Scientist: This site mixes exposed aromatic rings with polar side chains and backbone groups available for hydrogen bonding. How does a binder accommodate them all? The target is a Bastillevirus protein annotated as tRNA (cytosine34-2'-O)-methyltransferase, and the design is an 80-residue minibinder.

The target sequence is: MAGRDEIKNLTWQEAKEYMRRGKIVRHDSWSGYQNLWIMTGSEIAKQFSWGFGEMVGEPYIQDTYVYQDKKNRIHFGKKPPKSLRKDNDWIVCGTWTDKR

The starting binder is: NSIPVSWKLRTLSGRLEEITVVVDISGDQRYIKAWLERVREEIRELIKEHGGRFSRKELAEIRRLIRERAREYGVKLLNQ

Predicted complex (target, then binder):
């Protein structure tokens, strides 16, 4: 199980800060491979093979939450439920900069 | 399943303003790419036509253009 030796007991705000720095987090109540991270717009563009730049008038993707559910499905743009964002049960369990 | 996509465009004062739409990505990704390419070309033409700066009315028209082209290409936009 990923995350056993990771930084734990984080608030949601602290977990977001770790995710902005490239870490993967989970909530203590989650089982298995349920994970949350922030993927940069650049990385999302690469995964979809969108070759747009950062110039005025060109489209760009904003950084986005990415959630892996317990069936290993990937969901873009999903924040955790509000109840999970009110506690301090978040855990750092990996680094997104590792290759997918 | 969605991602936010934005454009930065200059106002008459020279400030950059953002237009953002949230794109449903559960469908065929090829339509999304084609839509983005079409919008990029149309915005490039508008930039040339308007001297690189847009009024509030023109920015609203560009927002409408982005949404209308999405409809034409079968790209679903959320929450607008």
């Amino acid at each position: 199980m990923a995350g056993r030796d990771e930084i734990k007991n984080l608030t949601w705000q602290e977990a977001k800060e770790y995710m902005r720095r490239g870490k993967i987090v989970r909530h203590d109540s989650w089982s298995g491979y349920q994970n949350l991270w922030i993927m940069t717009g650049s990385e999302i563009a690469k995964q979809f093979s969108w070759g747009f730049g950062e110039m005025v008038g060109e489209p760009y993707i904003q950084d986005t939450y990415v959630y892996q559910d317990k069936k290993n499905r990937i969901h873009f743009g999903k924040k955790p439920p509000k109840s999970l964002r009110k506690d301090n049960d978040w855990i750092v369990c990996g680094t997104w900069t590792d290759k997918r | 399943n969605s991602i936010p996509v934005s454009w930065k465009l200059r106002t008459l004062s020279g400030r950059l303003e953002e237009i953002t739409v949230v794109v449903d990505i559960s469908g065929d990704q090829r339509y999304i790419k084609a839509w983005l390419e079409r919008v990029r070309e149309e915005i490039r033409e508008l930039i040339k036509e308007h001297g690189g700066r847009f009024s509030r009315k023109e920015l609203a028209e560009i927002r409408r253009l982005i949404r209308e082209r999405a409809r034409e290409y079968g790209v679903k936009l959320l929450n607008q």

Colleague: The structures and binding effects here are all computational predictions, with no experimental measurements behind them. The binder's first strand pairs with the backbone of target Gly57, Tyr60, Gln62 and Phe76. Its second strand adds side-chain hydrogen bonds, and its first helix lies against target Phe48, Trp50 and Phe52. Each candidate mutates the working design, meaning the best binder so far.

Scientist: Do Leu9 to Val and Glu18 to Met tend to improve or spoil binding?

Colleague: They spoil predicted binding badly. On the second strand, Glu18 hydrogen-bonds to target Tyr60, whereas methionine only rests against it. On the first, Val9 keeps a faint contact with target Val56 but loses one with Gly57. The missing hydrogen bond is a plausible cause, though the pair doesn't isolate it.

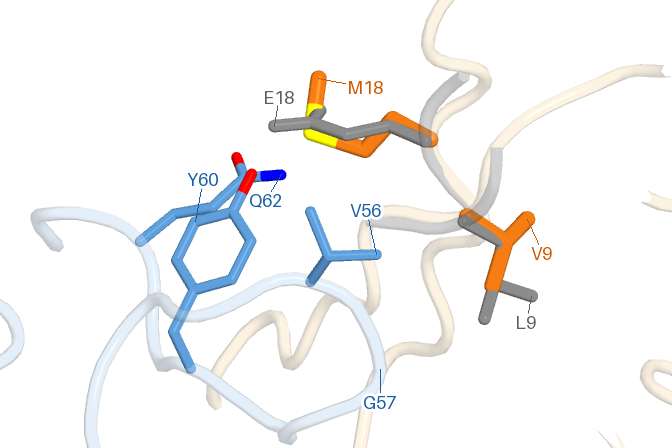
Glu18 to Met and Leu9 to Val near target Val56, Gly57, Tyr60 and Gln62, with old side chains gray, new ones orange and target residues blue. Throughout, dashed lines are the polar contacts of just the one model drawn; a bond that most other predictions lack is treated as absent in the text.

Scientist: Is Pro4 to Leu with Lys8 to Asp a gain or a loss?

Colleague: A predicted gain, and both first-strand mutations enter the working design. Asp8 keeps the backbone bond to target Gly57 and adds a hydrogen bond to Tyr60. Leu4 still pairs with target Gln62 but loses proline's contact with Thr64. Either the added bond or removing proline from a strand could help.

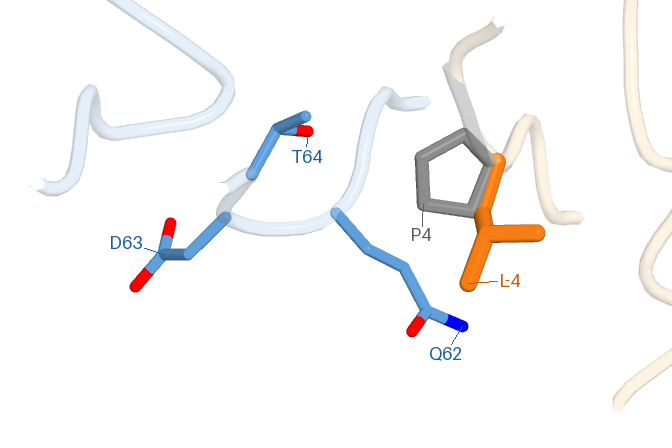
Pro4 to Leu beside target Gln62, Asp63 and Thr64.

Scientist: Is Asn1 to Tyr with Glu18 to Ala an upgrade or a downgrade?

Colleague: A large downgrade in the predictions. At the binder's tip, Tyr1 trades a hydrogen bond to target Phe76 for bonds to Ile74 and His75, and lies against all three. Ala18, however, cannot make glutamate's hydrogen bonds to target Tyr60 and Gln62. That loss may outweigh the new contacts.

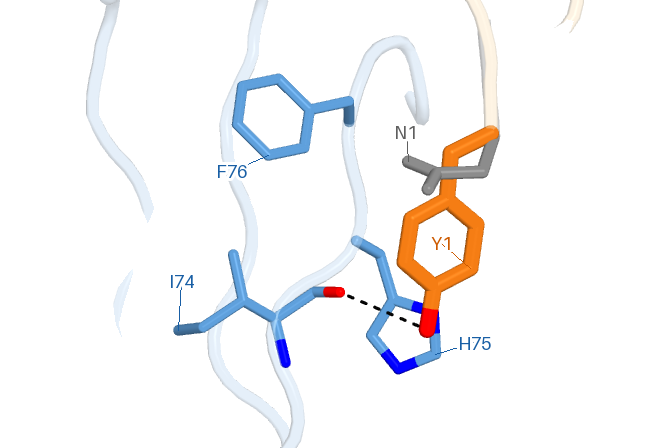
Asn1 to Tyr beside target Ile74, His75 and Phe76.

Scientist: Where does Leu36 to Ala with Arg40 to Phe stand against the working design?

Colleague: Level with it, as modelled, so neither helix mutation is kept. Ala36 retains target Trp50 and Phe52 but no longer reaches Pro59. Phe40 covers target Phe52, Glu58 and Pro59, as arginine does, and adds Gly57. The ring may compensate for its smaller neighbor.

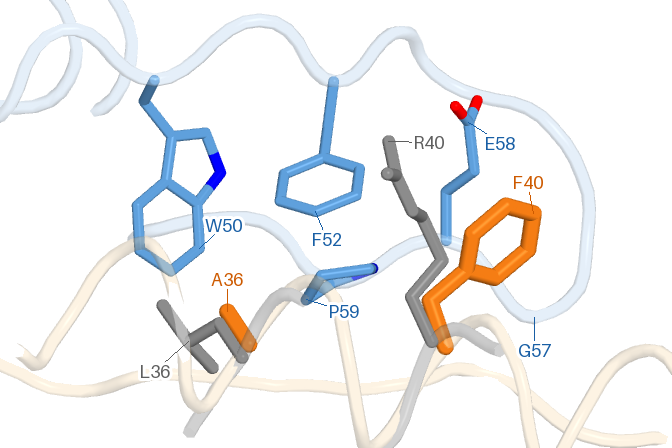
Arg40 to Phe and Leu36 to Ala among target Trp50, Phe52, Gly57, Glu58 and Pro59.

Scientist: Should Leu4 to Ser with Gln29 to Arg count as a gain of binding?

Colleague: Yes, it gains predicted binding, and both are carried forward. Ser4 keeps the same contacts with target Gln62, while Arg29, on the helix, stays against target Phe48 and gives up Trp50. These contacts don't explain the improvement.

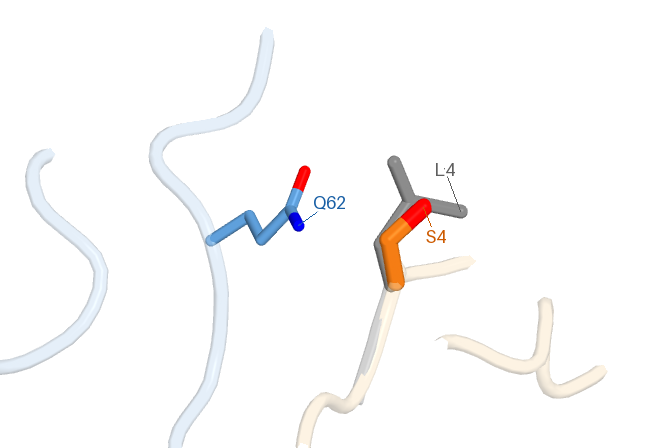
Leu4 to Ser beside target Gln62.

Scientist: Does Arg40 to Leu alone improve or spoil binding?

Colleague: It is predicted to improve it, and Leu40 joins the working design. Arginine here meets target Phe52 and Glu58, and leucine reaches Pro59 as well. A compact nonpolar side chain probably suits the phenylalanine and proline rings better than a flexible charged one. Despite its proximity, arginine has no salt bridge to target Glu58 to lose.

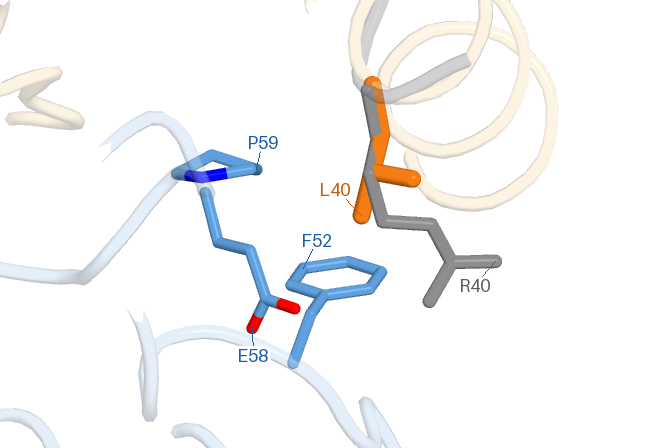
Arg40 to Leu against target Phe52, Glu58 and Pro59.

Scientist: Is Lys33 to Ala with Leu36 to Asn a gain or a loss?

Colleague: A computed loss. Ala33 forfeits lysine's hydrogen bond to the backbone of target Ser49 and only grazes Trp50. Polar Asn36 gives up leucine's packing against target Trp50, Phe52 and Pro59, merely brushing Gly51 and Pro59. Binder Leu40 also loses target Phe52. Either mutation could loosen the helix's hold.

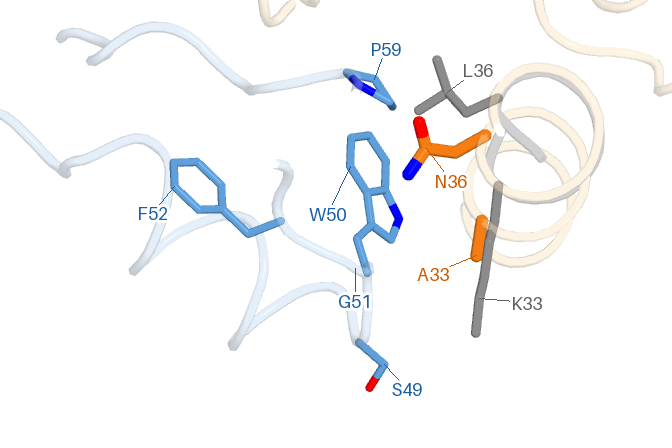
Leu36 to Asn and Lys33 to Ala near target Ser49, Trp50, Phe52 and Pro59.

Scientist: Would Arg29 to Glu with Leu36 to Thr be an upgrade or a downgrade?

Colleague: A predicted downgrade. Glu29 still touches target Phe48, although its charge is reversed. The smaller Thr36 keeps only target Phe52, which binder Leu40 no longer reaches. Reduced nonpolar coverage is a reasonable explanation, but the charge change may contribute.

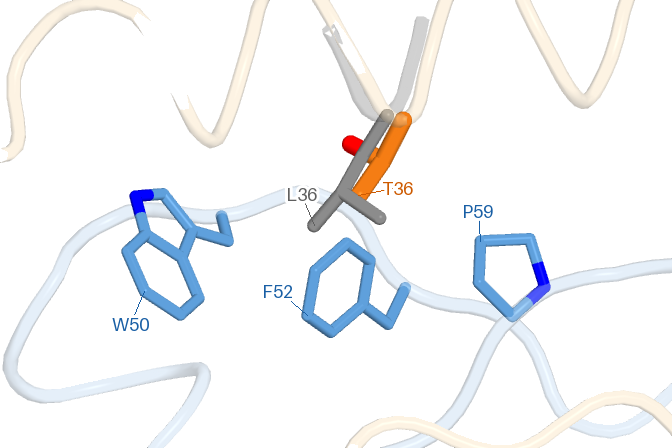
Leu36 to Thr near target Trp50, Phe52 and Pro59.

Scientist: Where does Ser2 to Val with Arg44 to Ser stand?

Colleague: Far behind the working design in the predictions, with no reliable placement on the target. Ser2 ordinarily pairs with the backbone of target Phe76, and Arg44, on the helix, forms a salt bridge with target Glu58. Serine cannot supply that charge, but I can't separate its effect from valine's.

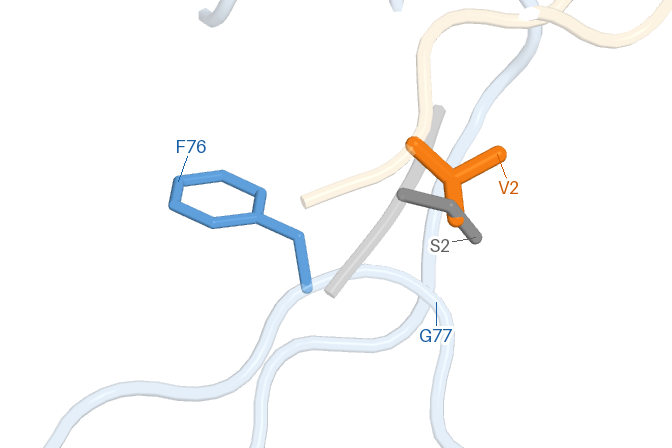
Ser2 to Val, overlaid on the earlier design's pose, near target Phe76 and Gly77.

Scientist: Does Ile3 to Thr with Ile43 to Leu count as a gain?

Colleague: No, predicted binding falls sharply, and the bound arrangement becomes uncertain. Ile3 on the first strand nestles among target Trp50, Ile61 and Phe76, while Ile43 on the helix only skims target Gly57. A hydroxyl in that hydrophobic cluster seems the likelier problem, though both positions change.

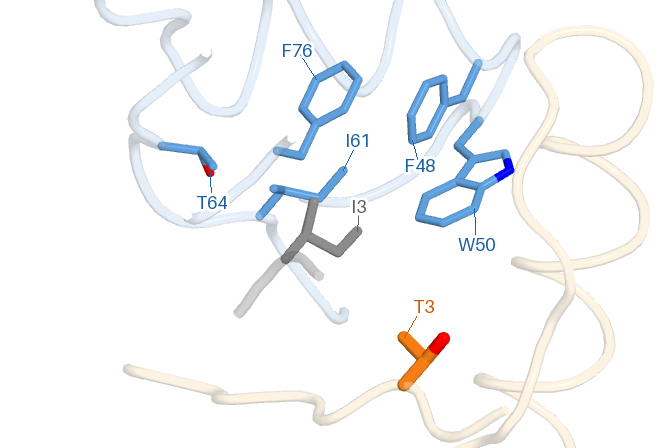
Ile3 to Thr, overlaid on the earlier design's pose, among target Phe48, Trp50, Ile61 and Phe76.

Scientist: Do Arg29 to Leu and Leu40 to Arg improve or spoil binding?

Colleague: They are expected to spoil it. Leu29 keeps target Phe48 and adds Trp50, and Arg40 touches the same residues as leucine, so the contacts alone don't account for it. The result does agree with the earlier preference for Leu40.

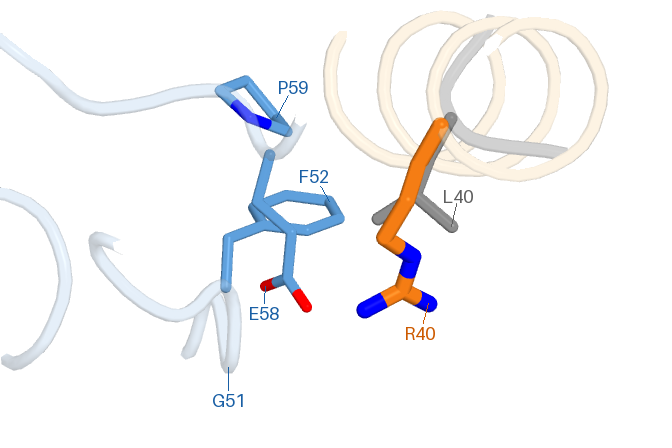
Leu40 to Arg near target Gly51, Phe52, Glu58 and Pro59.

Scientist: Is Ile25 to Leu with Leu40 to Gln a gain or a loss?

Colleague: A loss, as computed. In the binder's loop, Leu25 preserves the contacts with target Phe48 and Phe76. Gln40 keeps target Phe52 and Glu58 but loses Pro59. That fits a nonpolar preference at position 40, without ruling out a cost from the loop's altered side chain.

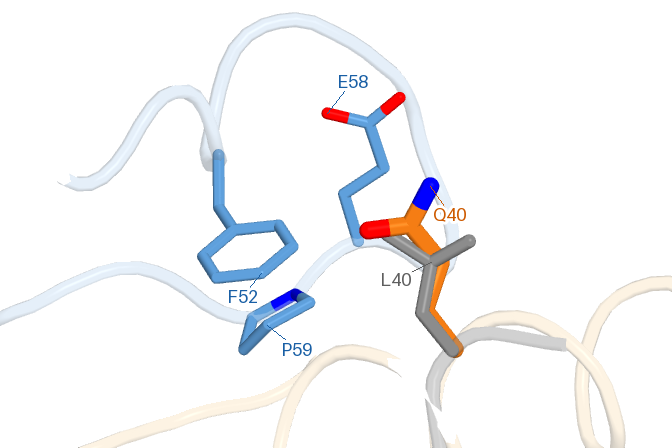
Leu40 to Gln beside target Phe52, Glu58 and Pro59.

Scientist: Is Ser4 to Asp by itself an upgrade or a downgrade?

Colleague: A steep predicted downgrade, leaving no trustworthy complex to inspect. Proline, leucine and serine all support backbone pairing with target Gln62 here. Aspartate's negative charge, held close to the backbone, may be costly to shield from water as the strand pairs, but that is an inference.

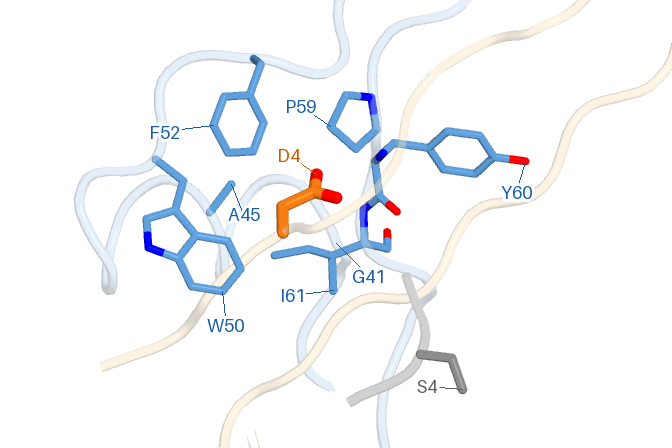
Ser4 to Asp, overlaid on the earlier design's pose, with target Trp50, Phe52, Pro59, Tyr60 and Ile61.

Scientist: Where does Leu36 to Ile stand relative to the working design?

Colleague: Far behind in predicted binding. Isoleucine still touches target Trp50, Phe52 and Pro59, but binder Leu40 loses target Phe52, while binder Leu16 picks up target Val56. Branching nearer the backbone may disturb how positions 36 and 40 fit together, although the contacts hardly explain so large a drop.

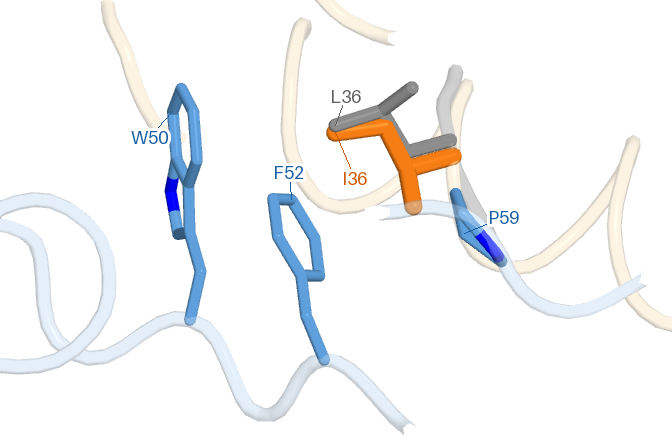
Leu36 to Ile against target Trp50, Phe52 and Pro59.

Scientist: Should Ile3 to Tyr with Ser6 to Ile be considered a gain?

Colleague: No, it loses heavily in the predictions, and its position on the target is unresolved. Tyrosine may be too bulky for Ile3's place among target Trp50, Ile61 and Phe76. Further along the strand, isoleucine lacks the hydroxyl that Ser6 uses to bond to target Gln62. Either could be responsible.

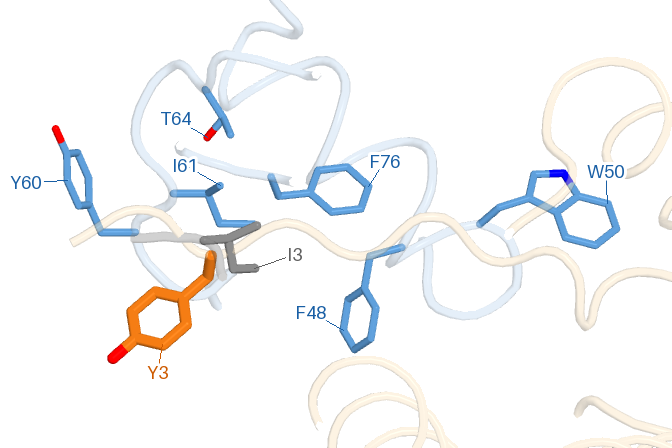
Ile3 to Tyr with target Phe48, Trp50, Tyr60, Ile61 and Phe76.

Scientist: Do Asp8 to Lys and Leu40 to Arg improve or spoil binding?

Colleague: They spoil it, as modelled. Both restore starting residues. Lys8 keeps the backbone bond to target Gly57 but drops the hydrogen bond to Tyr60, while Arg40 retains leucine's partners. Since arginine is already the less favored residue at 40, this doesn't establish what Asp8 is worth.

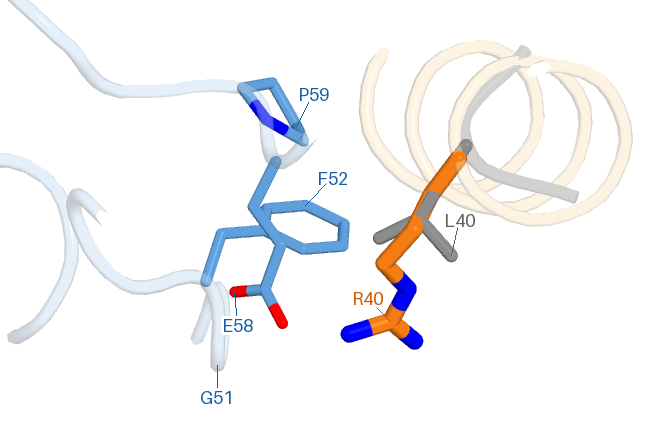
Leu40 to Arg beside target Gly51, Phe52, Glu58 and Pro59.

Scientist: Is Arg29 to Lys with Leu40 to Arg a gain or a loss?

Colleague: A predicted loss. Lys29 preserves the positive charge and the contact with target Phe48, and position 40 keeps its partners. Elsewhere, binder Lys33 gains target Phe52, while binder Asp8 loses its backbone bond to target Gly57. Arg40 could explain the decline, so lysine's own effect stays open.

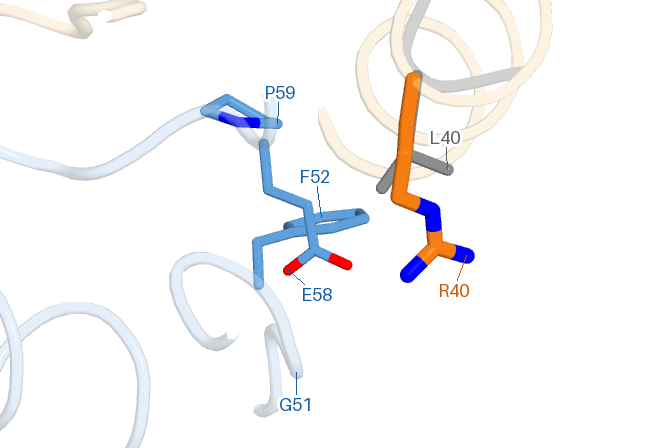
Leu40 to Arg with target Gly51, Phe52, Glu58 and Pro59.

Scientist: Is Glu18 to Gln with Ile43 to Met an upgrade or a downgrade?

Colleague: Neither; the predictions make it a sideways move, and the working design stays. Gln18 keeps the hydrogen bonds to target Tyr60 and Gln62, and Met43 sits more fully against target Gly57. Set beside the methionine and alanine candidates at position 18, this suggests that hydrogen bonding matters more there than charge.

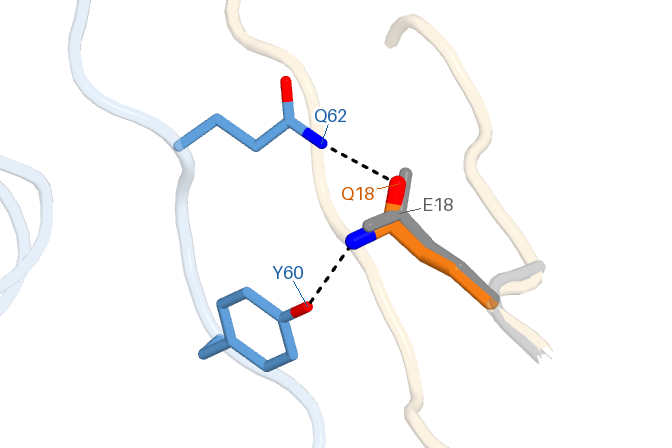
Glu18 to Gln beside target Tyr60 and Gln62.

Scientist: Where does Arg29 to Leu stand on its own?

Colleague: Behind the working design in computed binding. Both side chains lie against target Phe48, so the contacts offer no explanation. Arginine's positive group may interact favorably with the aromatic ring, or better suit a partly exposed position.

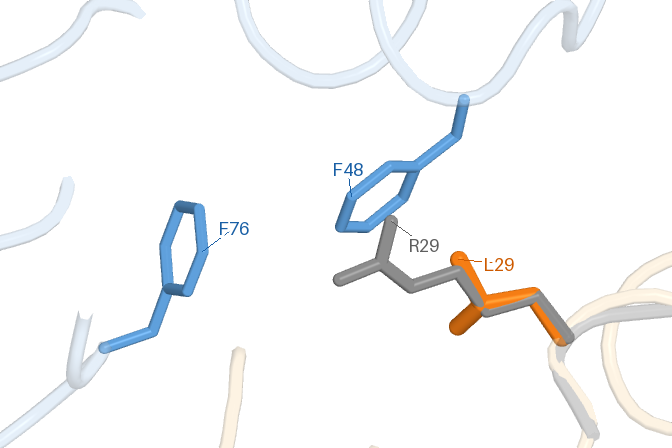
Arg29 to Leu near target Phe48 and Phe76.

Scientist: Which design comes out best overall?

Colleague: The one carrying Pro4 to Ser, Lys8 to Asp, Gln29 to Arg and Arg40 to Leu. It is predicted to bind far better than the start, with a confidently modelled interface.

Its sequence is: NSISVSWDLRTLSGRLEEITVVVDISGDRRYIKAWLERVLEEIRELIKEHGGRFSRKELAEIRRLIRERAREYGVKLLNQ

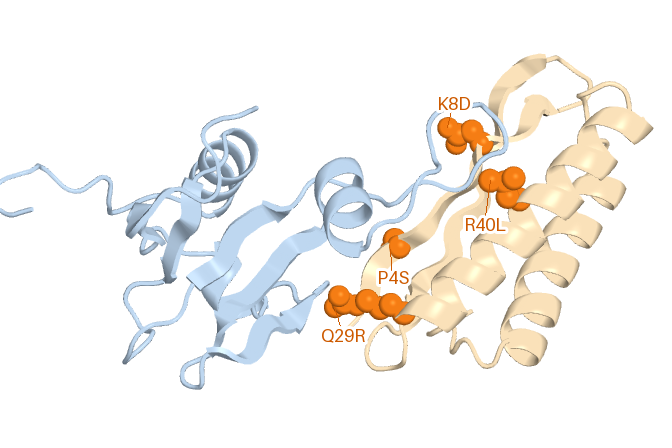
The whole final complex, with the target pale blue, the binder pale orange and side chains that differ from the start as orange spheres.

Scientist: What does this target want from a binder, then?

Colleague: The predictions favor a strand whose backbone, at binder positions 2, 4, 6 and 8, pairs with target Phe76, Gln62, Tyr60 and Gly57, with Ile3 tucked among target Trp50, Ile61 and Phe76. Around target Tyr60 and Gln62 they favor hydrogen-bonding side chains: binder Ser6, Asp8, and glutamate or glutamine at 18.

On the helix, single mutations support Leu36 and Leu40 over target Phe52 and Pro59, and arginine rather than leucine at 29, beside target Phe48. The best design also keeps Lys33 bonded to target Ser49 and Arg44 paired with target Glu58, though their value, like that of positions 3, 6, 8 and 18, is inferred from paired mutations.

The clearest things to avoid in the binder, according to the predictions, are aspartate at 4, isoleucine at 36 and arginine at 40. Less directly, they argue against polar residues at 36 or 40, a polar or oversized residue at 3, and any residue at 18 whose side chain cannot hydrogen-bond.